Interviewer: The target is a VOC domain-containing protein from Pseudoalteromonas: MEFANTIIYVDDVEETLDFYYQAFGLRTIEDDESGQYGELDTGNVKLAFSAHPFAQSHFKQSYIRSQPKQPALGFEIRFYCDNVTQSYDKAVAAGAEPFCSPAEKTGGQTVAYVRSIEGTLIALYSRK

The starting design is a 67-residue minibinder: NRFIRAEIETAKNIIRQHYKRILFLDNQIRDNPGDGKIYSDNTAEIAALRQAIAELKQRVAELEALL

Where do they meet?

Designer: At a mostly acidic site. A target helix supplies Glu14, Glu15, Leu17, Asp18, Tyr21 and Gln22, and the following loops and strand add Arg27, Thr28 and Asp31 through Gly35. The binder's first helix makes most of the contacts, while its second contributes Arg50 and Lys57. The structures and every gain or loss in binding are computed, and none has been checked by experiment.

Interviewer: The first trial is Ile22→His in the binder. What does it do?

Designer: Ile22, on the first helix, only grazes target Asp18. The variant is a far poorer predicted binder than the parent sequence, meaning the best design so far, and is dropped. It has no reliable placement on the target, which such a slight contact does not explain.

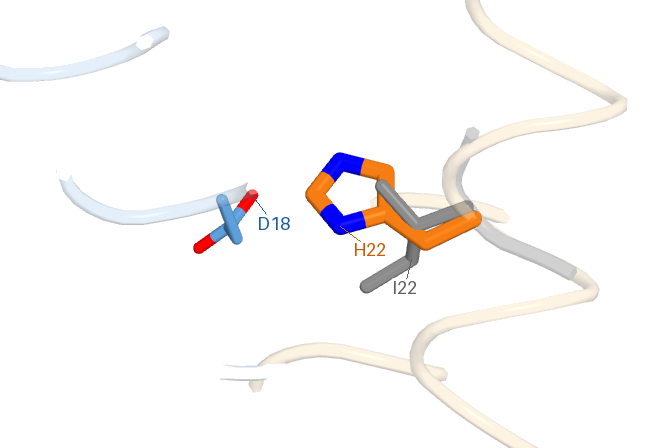
Ile22→His overlaid on the parent's pose near target Asp18, with the old side chain gray, the new one orange and the target blue. The close-ups each come from a single predicted structure, whose polar contacts are dashed; the description keeps to bonds found in a majority of the models.

Interviewer: What about Tyr19→Gln with Lys57→Arg?

Designer: Tyr19 lies against target Glu14, Glu15 and Asp18, and Lys57 forms a salt bridge with Glu15. Together the replacements give a much poorer predicted binder, with an uncertain position. Losing the broad aromatic ring may be responsible, but the two effects are not separated.

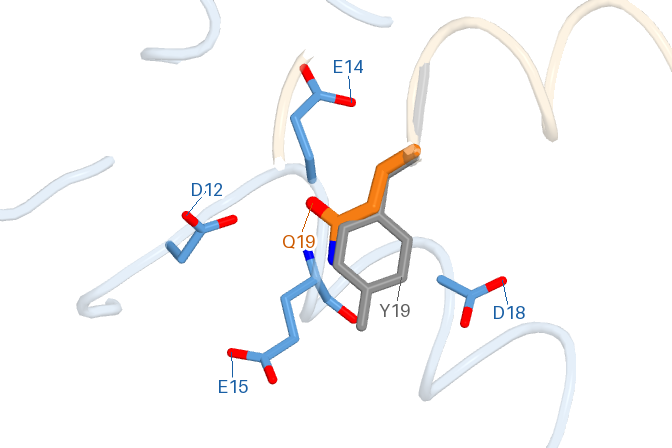
Tyr19→Gln overlaid on the parent's pose, with target Glu14, Glu15 and Asp18.

Interviewer: And Lys20→Arg with Lys57→Arg?

Designer: Lys20 forms salt bridges with target Glu14 and Asp31 and hydrogen-bonds to the Asp32 backbone; Lys57 pairs with target Glu15. This is a poorer predicted binder, and its contacts cannot be assigned. Both positive charges remain, so charge alone seems insufficient.

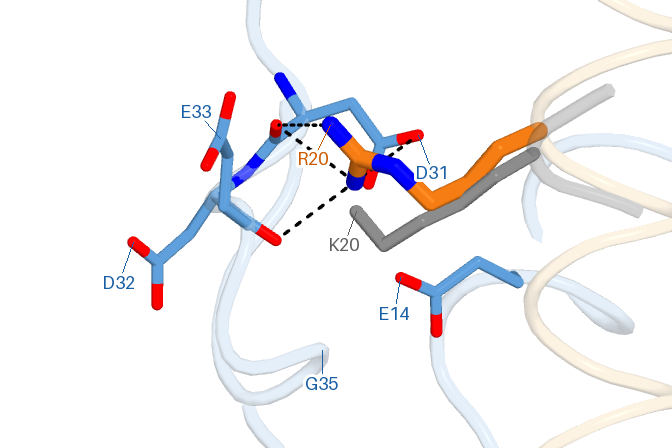
Lys20→Arg beside target Glu14, Asp31 and Asp32.

Interviewer: How do Arg30→Lys and Arg50→His fare?

Designer: Arg30 rests against the similarly charged target Arg27, while Arg50 forms a salt bridge with target Asp18. The result is a poorer predicted binder with no dependable pose. Histidine is shorter and mostly neutral, so it may fail to hold Asp18.

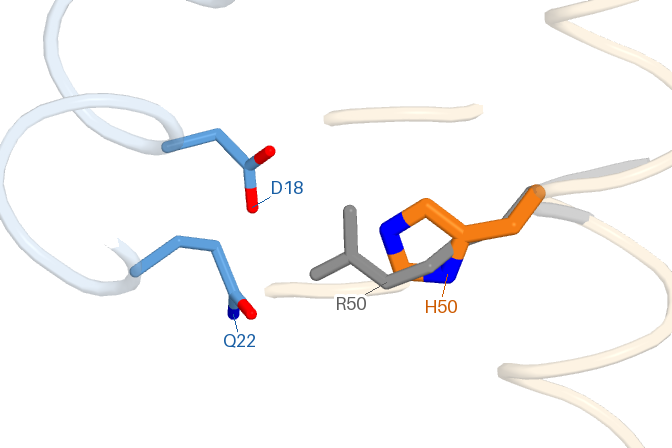
Arg50→His overlaid on the parent's pose, near target Asp18 and Gln22.

Interviewer: What happens with Tyr19→Arg alone?

Designer: It removes the ring covering target Glu14, Glu15 and Asp18, and makes a far poorer predicted binder that cannot be placed reliably. A positive charge might seem suited to those acids, but tyrosine's flat packing surface probably matters more.

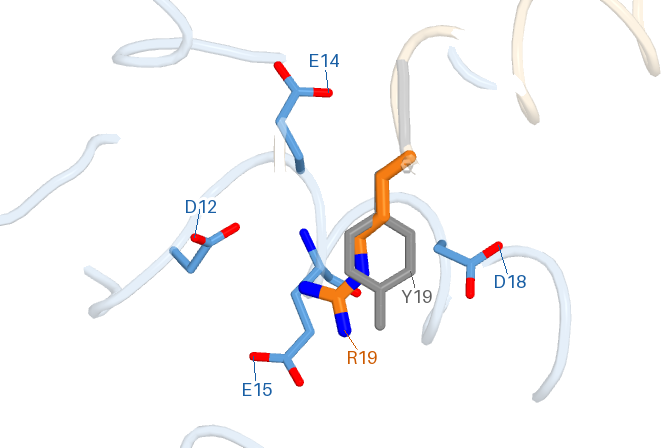
Tyr19→Arg overlaid on the parent's pose, facing target Glu14, Glu15 and Asp18.

Interviewer: What about Lys20→Asn with Asn27→Trp?

Designer: Lys20 bridges target Glu14 and Asp31, and binder Asn27 hydrogen-bonds to target Arg27. The variant is a much poorer predicted binder without a trustworthy pose, so the starting design remains the parent sequence. Short, neutral asparagine cannot make those salt bridges, and tryptophan may fit badly; either could contribute.

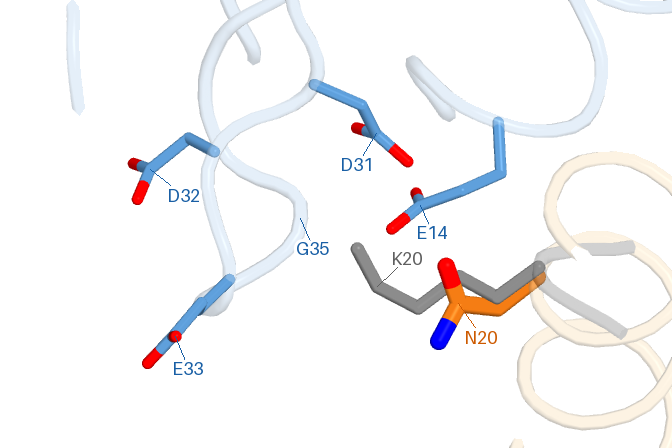
Lys20→Asn near target Glu14, Asp31 and Asp32.

Interviewer: What does Leu23→Ile do?

Designer: Leu23 sits against target Thr28 and Asp31. Isoleucine gives a better predicted binder, which becomes the parent sequence. It touches target Glu14, Leu17 and Thr28. Binder Tyr19 gains a hydrogen bond to target Glu15, and Asn27 gains one to the target's Thr28 backbone, although binder Asp26 now lies near the like-charged target Asp18. Branching closer to the backbone may seat the helix more snugly against hydrophobic Leu17.

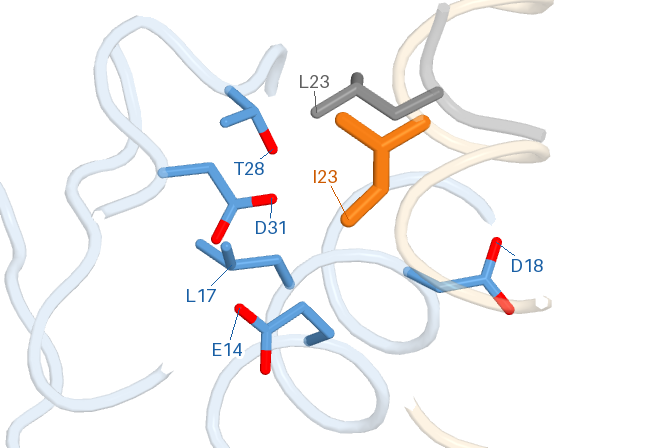
Leu23→Ile among target Glu14, Leu17, Thr28 and Asp31.

Interviewer: And Ile23→Trp with Asp31→Met?

Designer: Ile23 has the contacts just described, and the binder's own Asp31 forms a salt bridge with target Arg27. This is a far poorer predicted binder. Tryptophan also reaches target Asp18 and Asp31, but methionine finds no stable partner, and binder Lys20 loses its bridge to Glu14. The wider packing apparently does not repay the lost charge pairs.

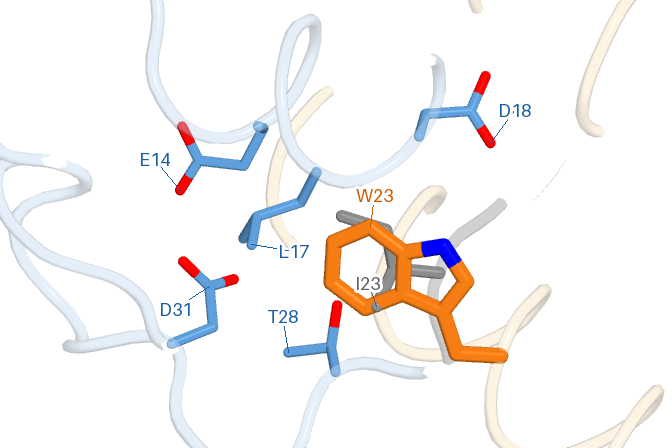
Ile23→Trp among target Glu14, Leu17, Asp18, Thr28 and Asp31.

Interviewer: What comes of Lys20→Arg with Arg30→Lys?

Designer: Lys20 holds target Glu14, Asp31 and the Asp32 backbone; Arg30 leans on target Tyr21 and Arg27. The pair makes a better predicted binder, and both replacements carry forward. Arg20 keeps lysine's contacts and adds packing against target Asp31 and Glu33, plus a hydrogen bond to the Asp31 backbone. Lys30 keeps the same neighbors. Arginine's broad, hydrogen-bonding tip plausibly suits this acidic patch, yet each replacement also appears in an earlier losing pair, so context seems to matter.

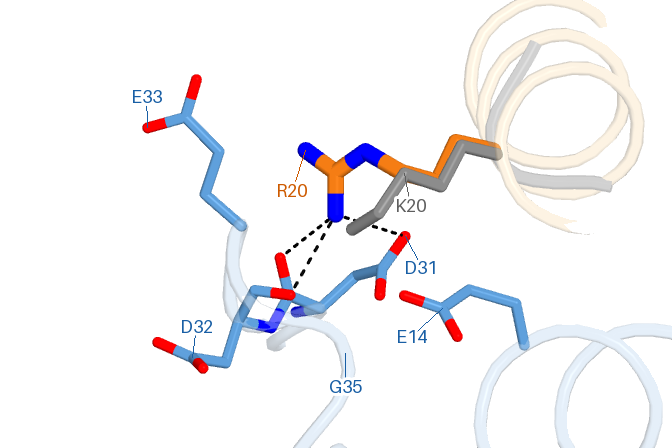
Lys20→Arg with target Glu14, Asp31, Asp32 and Glu33.

Interviewer: How about Asp26→Tyr with Lys30→Gln?

Designer: Asp26 touches target Tyr21 and hydrogen-bonds to Gln22, close to Asp18. Lys30 contacts target Tyr21 and Arg27. The variant is a poorer predicted binder. Both new side chains touch Tyr21, and Gln30 hydrogen-bonds to it, but the bond to Gln22 is gone. That loss may help outweigh any relief from charge repulsion.

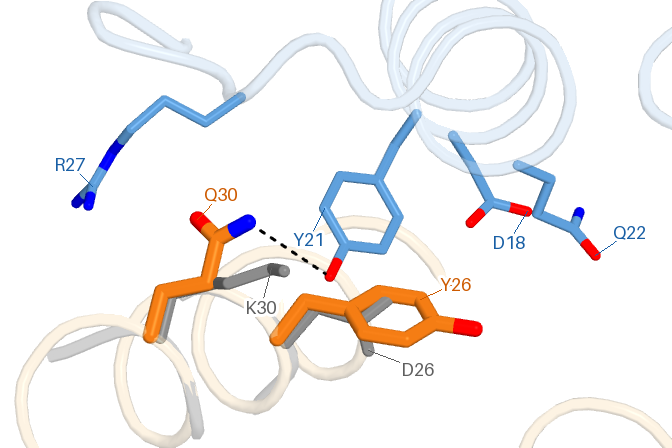
Asp26→Tyr and Lys30→Gln near target Asp18, Tyr21, Gln22 and Arg27.

Interviewer: What about Ile23→Leu with Asp26→Ser?

Designer: Ile23 meets target Glu14, Leu17 and Thr28, while Asp26 meets Tyr21 and Gln22. This combination is a much poorer predicted binder. Leucine retains only Leu17, serine only Tyr21, and the hydrogen bonds to target Glu15 and the Thr28 backbone disappear. Those bonds accompany isoleucine's arrival, which suggests that the reversal is costly.

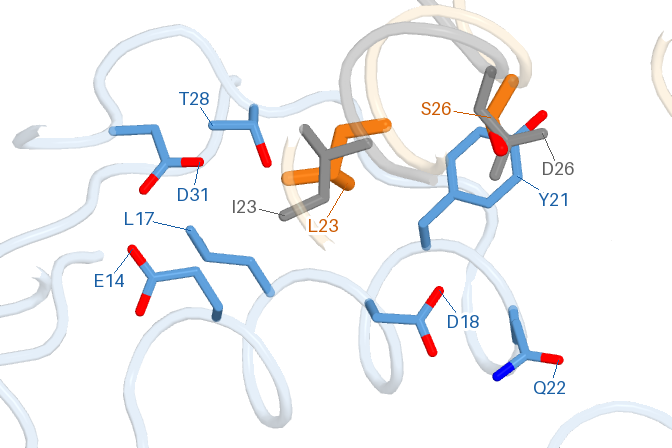
Ile23→Leu and Asp26→Ser with target Leu17, Tyr21, Gln22 and Thr28.

Interviewer: And Arg20→Leu with Arg50→Pro?

Designer: Arg20 pairs with target Glu14 and Asp31; Arg50 pairs with target Asp18 and touches Gln22. Replacing both yields a far poorer predicted binder with no settled placement. Neither new residue can form a salt bridge, and proline may also distort the second helix.

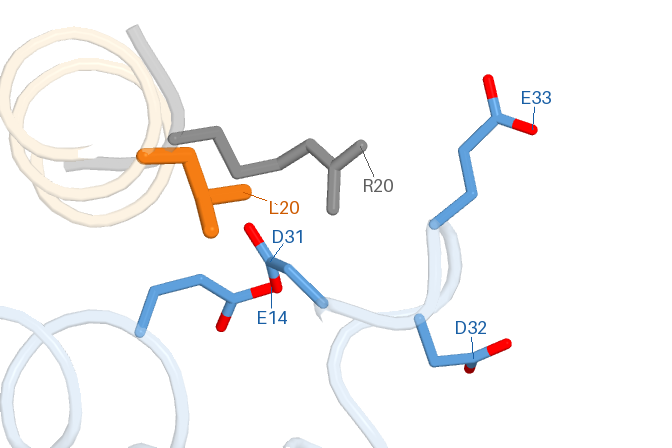
Arg20→Leu overlaid on the parent's pose, by target Glu14 and Asp31.

Interviewer: What does Arg16→His change?

Designer: Arg16, on the first helix, lies against target Glu14 and forms a salt bridge with it. Histidine makes a much poorer predicted binder. It hydrogen-bonds to Glu14 and the target's Glu33 backbone, but the salt bridge goes, as do Arg20's bridge to Glu14 and Tyr19's bond to Glu15. Arginine's reach and charge may support that whole cluster.

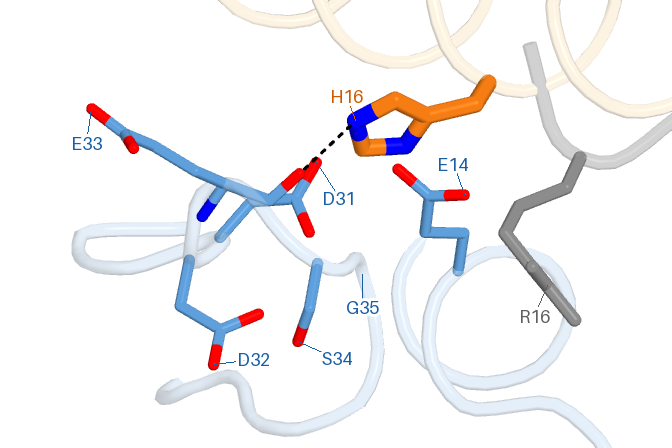
Arg16→His near target Glu14 and Glu33.

Interviewer: How do Ile22→His and Ile23→Leu fare together?

Designer: Ile22 brushes target Asp18, and Ile23 rests on target Glu14, Leu17 and Thr28. The variant is a far poorer predicted binder, too uncertain in position to show contacts. That agrees with the single replacements, which favor isoleucine at both positions.

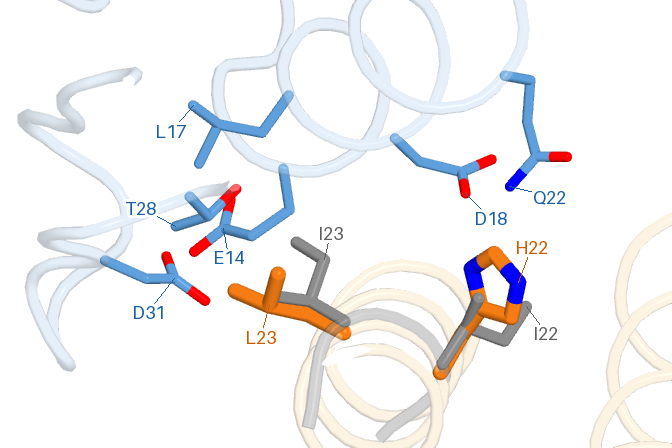
Ile22→His and Ile23→Leu overlaid on the parent's pose, near target Leu17, Asp18 and Thr28.

Interviewer: What about Asp26→Ser with Asn27→Tyr?

Designer: Asp26 contacts target Tyr21 and Gln22 near Asp18, and Asn27 hydrogen-bonds to the target's Thr28 backbone. This is a better predicted binder and becomes the parent sequence. Serine keeps both contacts without the negative charge. Tyr27 lies against target Tyr21 and Arg27 and bonds to both the backbone and side chain of Thr28. Binder Ile23 trades Glu14 and Thr28 for Asp18. Less repulsion and added aromatic packing probably help, though their shares are unknown.

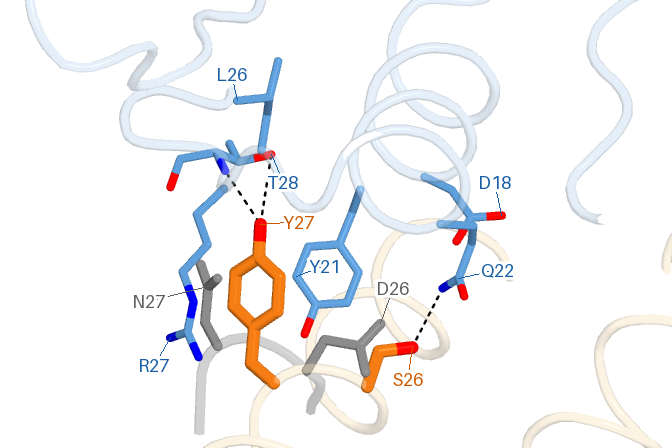
Asp26→Ser and Asn27→Tyr with target Asp18, Tyr21, Gln22, Arg27 and Thr28.

Interviewer: And Asp31→Tyr?

Designer: Binder Asp31 pairs with target Arg27. Tyrosine there gives a much poorer predicted binder and is not kept. It makes no lasting target contact, and Ser26 loses its bond to target Gln22. As with methionine, the likely cost is leaving Arg27 without its acidic partner.

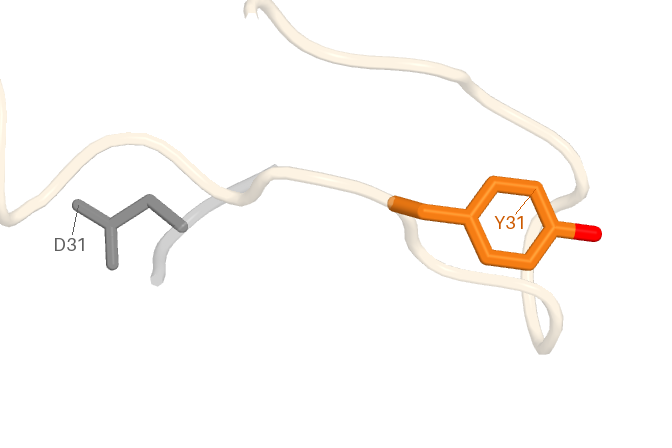
Asp31→Tyr, with the parent binder overlaid on the variant's pose.

Interviewer: Which design comes out best overall?

Designer: The one carrying Lys20→Arg, Leu23→Ile, Asp26→Ser, Asn27→Tyr and Arg30→Lys. It is a far better predicted binder than the start, with a confidently modelled interface: NRFIRAEIETAKNIIRQHYRRIIFLSYQIKDNPGDGKIYSDNTAEIAALRQAIAELKQRVAELEALL

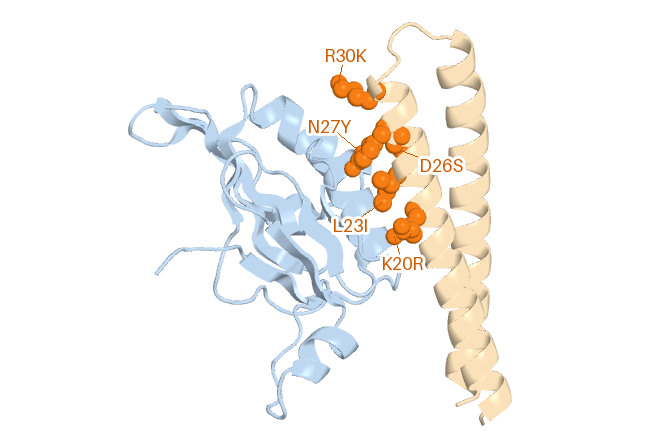
The final complex, with the target pale blue, the binder pale orange and side chains that differ from the start as orange spheres.

Interviewer: So what does this target want from a binder?

Designer: The predictions favor long, positive side chains facing the target's acids: binder Arg16 and Arg20 at Glu14, Arg20 also at Asp31, Arg50 at Asp18 and Lys57 at Glu15. The evidence for positions 50 and 57 comes only from paired replacements. Target Arg27 calls for the opposite charge, supplied by binder Asp31.

Between those charges, they favor a close fit. Binder Tyr19 covers the acidic helix and Ile23 sits against target Leu17. Small, neutral Ser26 bonds to target Gln22, in combination with aromatic Tyr27 across target Tyr21, Arg27 and Thr28.

They disfavor histidine at binder position 16 or 22, losing the ring at 19, returning to leucine at 23 and removing the acid at 31. Combinations with a neutral residue at 20, tryptophan at 23 or 27, or histidine or proline at 50 are also poorer predicted binders.